# Changing a nanobody's interface with a winged helix-turn-helix regulator

The surface this nanobody covered was mostly polar: the acidic end of a helix, the arginine-bearing loop after it, and part of a nearby strand. It belongs to a winged helix-turn-helix transcriptional regulator from Actinomycetes.

Target sequence: MIDPESAVPVYKQVARALRERIDDGRLQPGRPLPSELHLQQEFGVARDTVRRAIGHLAELGLVHTVPGRGTFVRAGHHVIDARPGMRVFARKASEAERARFDLSEGAFMLVAEAAGGEVEAWPAESAEVRIPE

Starting nanobody: QVQLQESGGGLVQPGGSLRLSCAASGRTDNIVYLSWFRQAPGKEREFVAVARWEDGRTFYADSVQGRFTVSRDDAKNTVYLQMNSLKPEDTAVYYCAIRRRVGPGLLVWYWGQGTQVTVSS

Co-folded model of the target and the binder:
Amino acid sequence: MIDPESAVPVYKQVARALRERIDDGRLQPGRPLPSELHLQQEFGVARDTVRRAIGHLAELGLVHTVPGRGTFVRAGHHVIDARPGMRVFARKASEAERARFDLSEGAFMLVAEAAGGEVEAWPAESAEVRIPE
Amino acid sequence: QVQLQESGGGLVQPGGSLRLSCAASGRTDNIVYLSWFRQAPGKEREFVAVARWEDGRTFYADSVQGRFTVSRDDAKNTVYLQMNSLKPEDTAVYYCAIRRRVGPGLLVWYWGQGTQVTVSS
Repeated sequence: MIDPESAVPVYKQVARALRERIDDGRLQPGRPLPSELHLQQEFGVARDTVRRAIGHLAELGLVHTVPGRGTFVRAGHHVIDARPGMRVFARKASEAERARFDLSEGAFMLVAEAAGGEVEAWPAESAEVRIPE
Repeated sequence: QVQLQESGGGLVQPGGSLRLSCAASGRTDNIVYLSWFRQAPGKEREFVAVARWEDGRTFYADSVQGRFTVSRDDAKNTVYLQMNSLKPEDTAVYYCAIRRRVGPGLLVWYWGQGTQVTVSS
């Protein structure tokens, strides 16, 4: 909840609220933030306040902005728990994936395919496969 | 290491109820969040619900608000998702997840294997 009477600047309060959503999974890695207009409406704040909040999150390394595509939650460390029947392989990231995850040209995705056919891809540079004990 | 095992999935009629369980074993210290996610065929995994470990504060996706409830039994080291008034669009594989602090400024997700929920129309 935004408190204009607080000693904490409003843009930092917005950034804190968004960080909580990143930390608890409501805003997932590699996914875009809600639009600036949506955030203005939700928090009842001006566009410049939203932009300052996003800038603050970017300084903290939590998001990144792709011109023409929006602001994305940065990928963190990801652990894949290996299970029997799972296929794990690498492939080059697509242009869209590189933008989405802030990856350099030539970056690889680590892909995990479960026995049931569910597929997950994550940037190889921040992924780990763990063999359960 | 943390191991999570979901159970309680199955086939249910629209309007019915299910309770999913998530049993945690191994390293269960320093848990910060307990969450449920789901993935329907052909869709990306989506957030369902989260509980903050410290104080139990909860948040729900709009699509399940008022129908789903997260709870936990610390004695059994188990997290529950009570799902009421189920709809065909709730059909998905449901994943339990926890987020642990494993170092300074480092939070890591640990995922269960998933349990299938099918709501037949």

Nothing was measured in a lab: the structures were predicted, and each outcome reflects how the model rated the interface. Numbering runs sequentially along each chain, not by an antibody scheme.

At the start, binder Tyr33, Val50, Arg99 and Trp109 gathered around the target's helix end at Asp23 and Asp24. Binder Phe47 and Phe59 lay against target Arg26, and binder Tyr110 against target Arg130. Each round was compared with the parent, the best design so far, and only changes that ranked better were kept.

## Round 1: S35F + Y110V

Together, S35F in CDR1 and Y110V in CDR3 ranked far worse. Binder Ser35 had only grazed target Asp24, while Tyr110 had rested on target Arg130. The variant could not be placed reliably, and either added bulk at 35 or the lost ring at 110 could have been responsible.

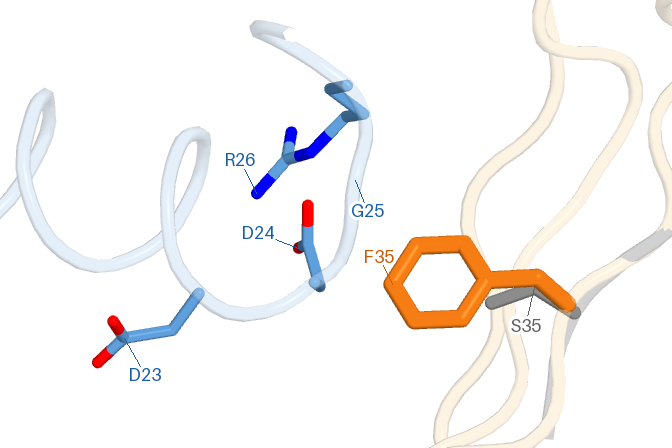
S35F is overlaid on the parent's pose near target Asp23 to Arg26, with the old side chain gray, the new one orange and target residues blue. Here and below, any dashes link polar atoms that lie close in one sampled model; a bond that most other predictions lack is treated as absent in the text.

## Round 2: Y33Q + F59Y

Pairing Y33Q in CDR1 with F59Y in CDR2 gave a large predicted loss and no trustworthy complex. Glutamine removed the ring covering target Asp23 and Asp24, while tyrosine added a hydroxyl to the ring beside target Arg26. Their effects could not be separated.

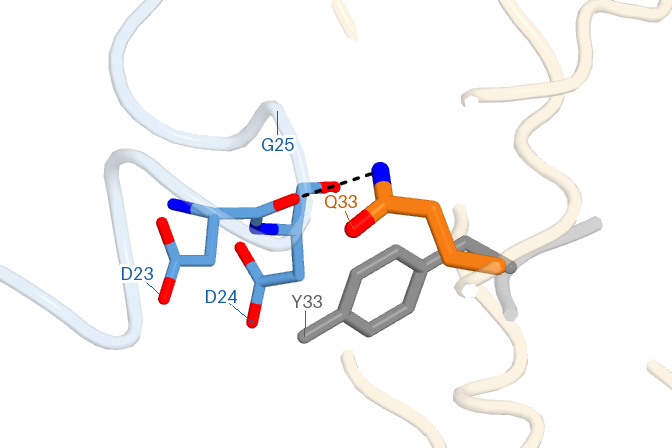
Y33Q is shown with target Asp23, Asp24 and Gly25.

## Round 3: R99L

R99L in CDR3 ranked far worse on its own. Binder Arg99 had donated a hydrogen bond to the backbone of target Asp23, which a leucine side chain cannot do. Carbonyls at a helix end often need partners, so the missing donor may explain why no convincing pose emerged.

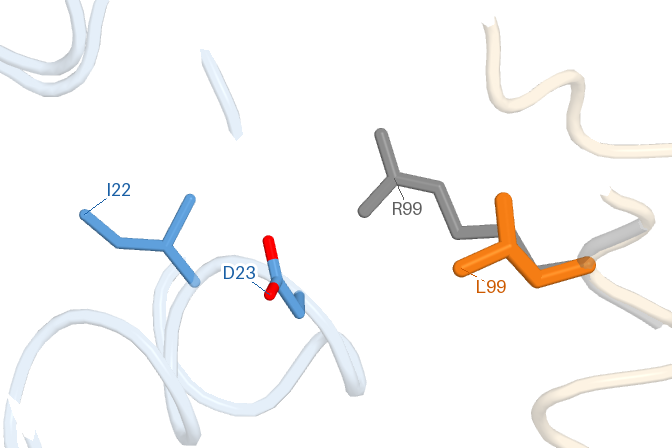
R99L is overlaid on the parent's pose beside target Ile22 and Asp23.

## Round 4: S35N

S35N produced a predicted gain and entered the parent. Where serine had hardly reached target Asp24, binder Asn35 hydrogen-bonded to its backbone. The slightly longer amide probably bridged the gap, giving the helix end another polar partner.

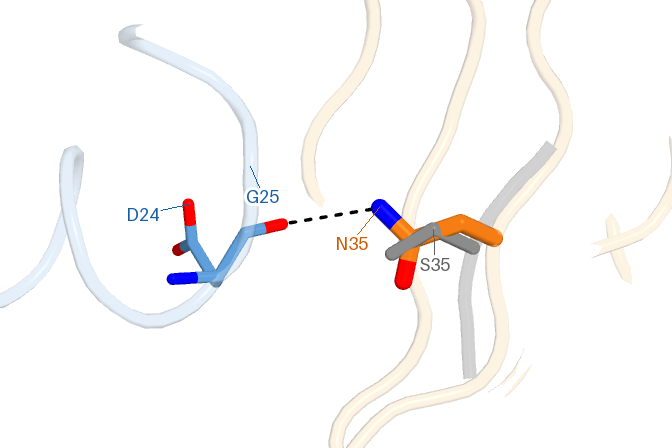
S35N appears next to target Asp24 and Gly25.

## Round 5: G105I + W109Q

The CDR3 pair G105I + W109Q ranked worse. Binder Trp109 had covered target Asp24 and Gly25, but Gln109 held no lasting contact. Ile105 merely brushed target Arg19, where glycine had no steady partner, and binder Tyr110 left target Arg130. Losing the broad indole was a plausible cause, though it was not tested alone.

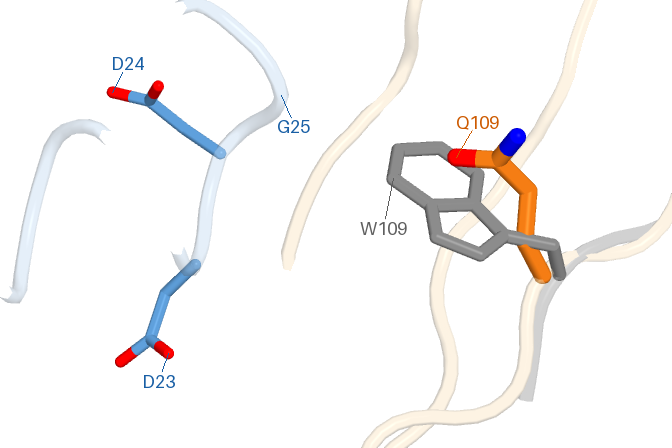
W109Q is shown beside target Asp23, Asp24 and Gly25.

## Round 6: V50I

A large predicted loss followed V50I in CDR2. Binder Val50 had sat against target Asp24, and the variant had no dependable pose. Isoleucine adds just one carbon, which suggested very little spare room here.

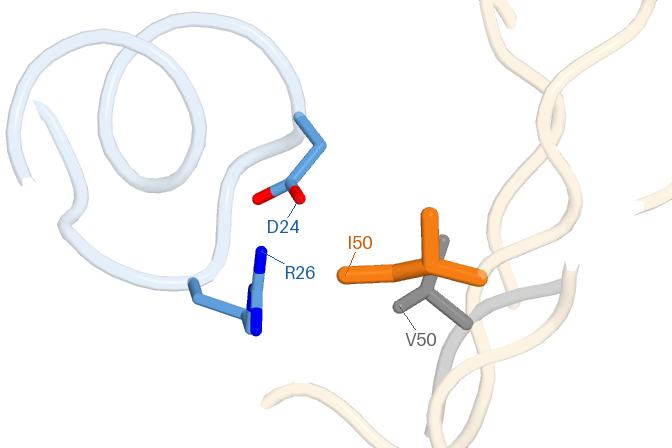
V50I is drawn with target Asp24 and Arg26.

## Round 7: N35Y

With N35Y, the design ranked far worse. The change replaced the amide bonded to target Asp24's backbone with a large ring, and the model could no longer settle the complex. Tyrosine can donate a hydrogen bond too, but was probably too long and bulky for this one.

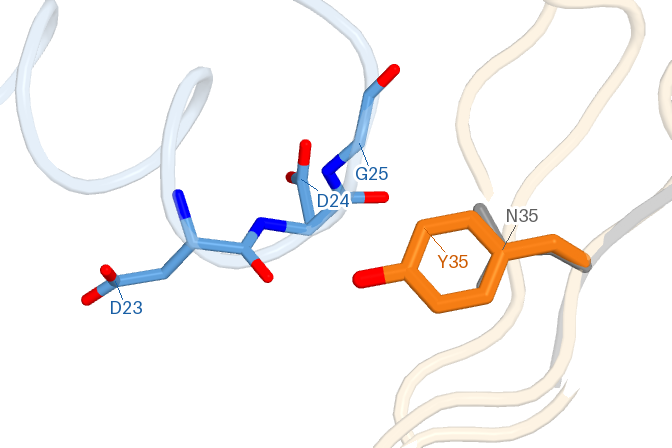
N35Y is superimposed on the parent's pose near target Asp23, Asp24 and Gly25.

## Round 8: F59L

F59L brought a predicted loss. Leucine still touched target Arg26, but an aromatic face generally suits arginine's flat, charged end better. Elsewhere, binder Trp109 lost target Asp24 and binder Glu44 lost its salt bridge to target Arg100. New contacts with target His77, Val79 and Arg130 evidently did not compensate.

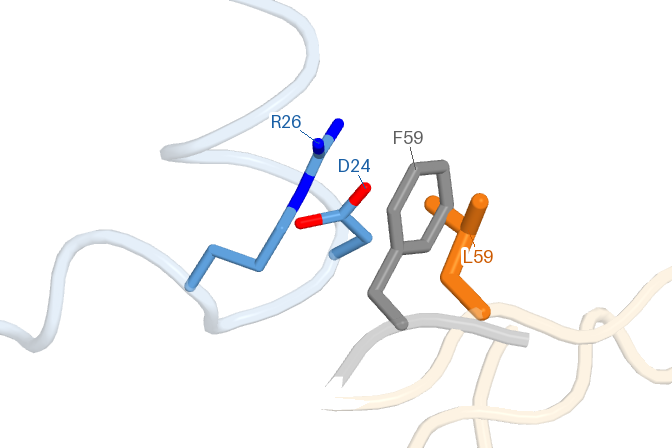
F59L appears with target Asp24 and Arg26.

## Round 9: Y33M + N35W

The CDR1 combination Y33M + N35W ranked far worse, leaving no reliable structure. It removed both the ring over target Asp23 and Asp24 and the amide bonded to the latter's backbone. Crowding by tryptophan would fit round 7, but methionine may also have contributed.

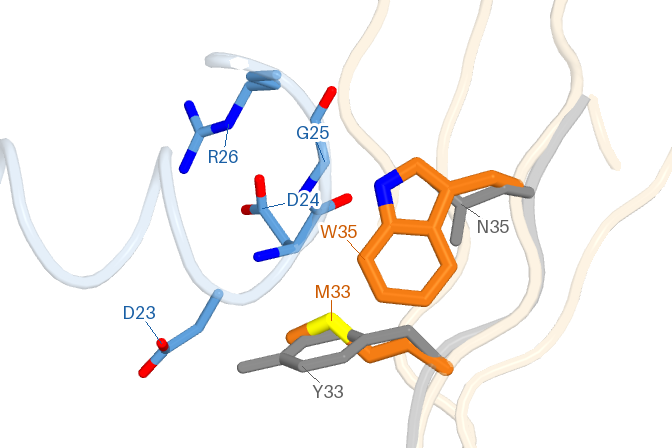
Y33M + N35W is overlaid on the parent's pose by target Asp23 to Arg26.

## Round 10: R99F + Y110V

The predicted loss from R99F + Y110V was large. Phenylalanine could not replace arginine's hydrogen bond to target Asp23, and valine offered less surface than tyrosine to target Arg130. This agreed with round 3, although the pose was uncertain and neither change was isolated.

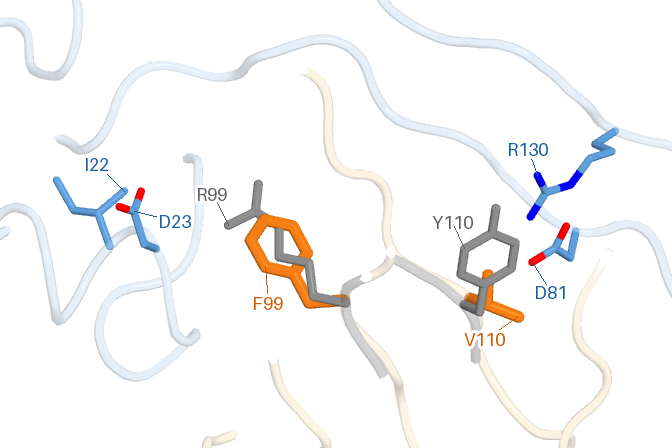
R99F + Y110V is laid over the parent's pose with target Ile22, Asp23, Asp81 and Arg130.

## Round 11: Y33K

Y33K ranked far worse than the parent. A positive charge might seem suited to target Asp23 and Asp24, yet no credible pose resulted. Binder Tyr33 had lain against both, so its shape probably mattered more than an opposite charge.

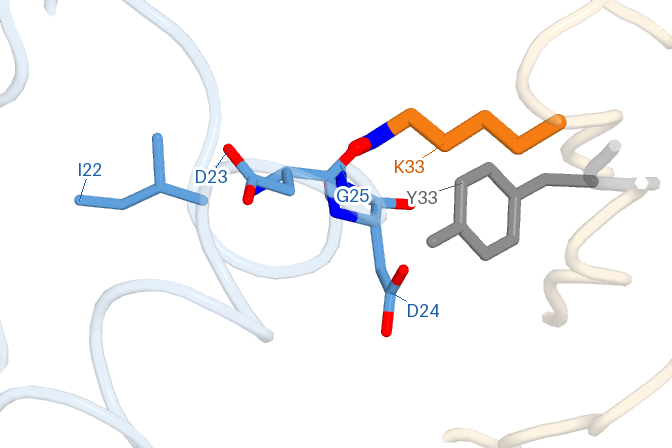
Y33K is shown near target Ile22 to Gly25.

## Round 12: Y110W

Y110W left the ranking essentially unchanged and was not kept. Tryptophan leaned on target Arg130 as tyrosine had, and the larger ring apparently added nothing useful.

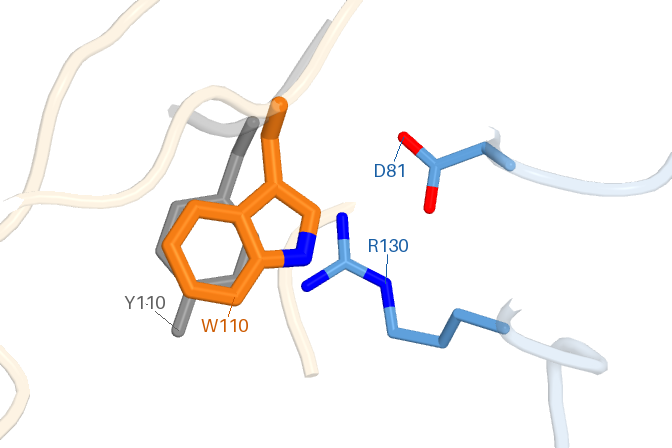
Y110W appears beside target Asp81 and Arg130.

## Round 13: V50H

V50H caused a large predicted loss. A bigger, polar ring replaced the compact side chain against target Asp24, and the binder's placement became unreliable. As with isoleucine, crowding was a reasonable guess.

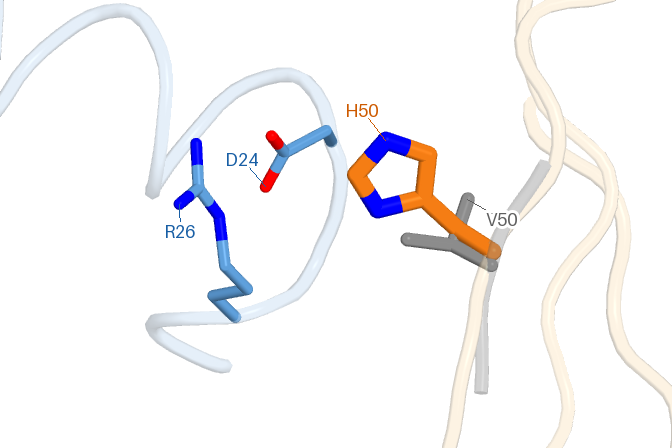
V50H is shown with target Asp24 and Arg26.

## Round 14: P104S

P104S in CDR3 ranked far better, and this variant became the parent. Proline had made no stable target contact, whereas Ser104 pressed against target Glu120 and hydrogen-bonded to it.

The pose also shifted. Binder Arg101 gained a salt bridge to target Asp81 and binder Phe37 settled on target Gly25, while the binder's Glu44, Tyr110 and Gln113 released target Arg100, Arg130 and Arg83, respectively. A hydroxyl suits a carboxylate, and removing proline's backbone constraint may also have helped CDR3 reach these acidic strand residues.

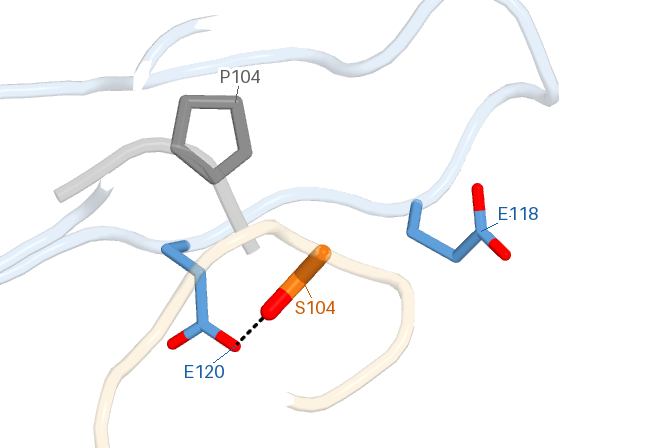
P104S is shown near target Glu118 and Glu120, with the old binder overlaid on the new pose.

## Round 15: W53N + R99K

W53N in CDR2 and R99K in CDR3 gave a predicted gain, and both were carried forward. Lys99 preserved the hydrogen bond to target Asp23's backbone, while neither residue at binder position 53 made steady contact. New salt bridges joined binder Glu54 to target Arg130 and binder Arg57 to target Glu20, and binder Leu107 met target Asp81. The loops may have adjusted, but neither change could be credited alone.

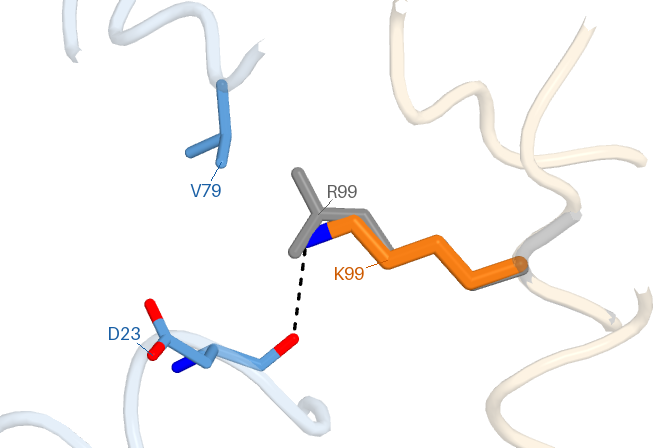
R99K is drawn with target Asp23 and Val79.

## Round 16: F59L

Repeated on the updated parent, F59L again ranked worse. Leucine stayed against target Arg26, but binder Val50 lost target Asp24 and Arg26, while binder Leu106 picked up target His78. A loss in both backgrounds strengthened the case for phenylalanine's ring.

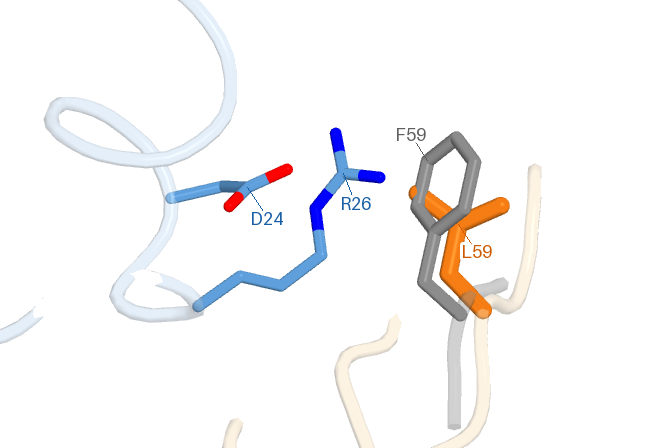
F59L is shown alongside target Asp24 and Arg26.

## The resulting design: S35N + W53N + R99K + P104S

The best design came from round 15. It ranked far better than the start and had a confidently predicted interface.

Final sequence: QVQLQESGGGLVQPGGSLRLSCAASGRTDNIVYLNWFRQAPGKEREFVAVARNEDGRTFYADSVQGRFTVSRDDAKNTVYLQMNSLKPEDTAVYYCAIKRRVGSGLLVWYWGQGTQVTVSS

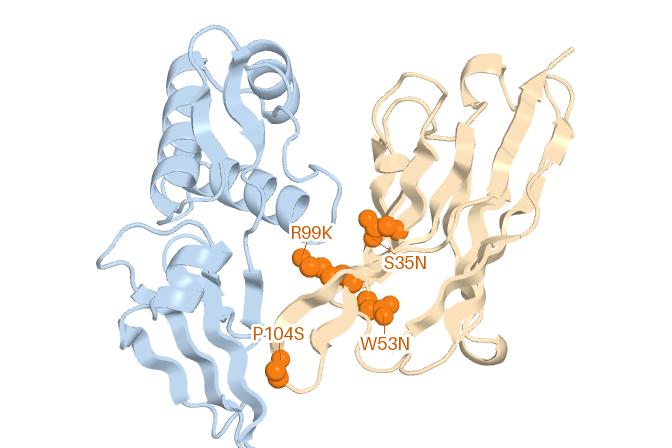
The whole final complex shows the target in pale blue and the binder in pale orange, with changed side chains as orange spheres.

## What this target wants from a binder

At the target's helix end, the predictions favored aromatic cover from binder Tyr33 and probably Trp109, compact Val50, and hydrogen-bond donors for the target backbone: Asn35 and lysine or arginine at 99. Along the target's loop, they favored binder Phe59 against target Arg26. The binder's framework residues Phe37, Glu44, Arg45 and Phe47 also held that loop, though none was varied.

On the target's strands, the favored arrangement placed small, polar Ser104 at target Glu120 and positive Arg101 at target Asp81. Binder Gly105 and Leu107 added backbone hydrogen bonds to target Asp81 and Val79.

The predictions argued against large rings at binder position 35, bigger side chains at 50, hydrophobic replacements at 99, and giving up the ring at 33 or 59.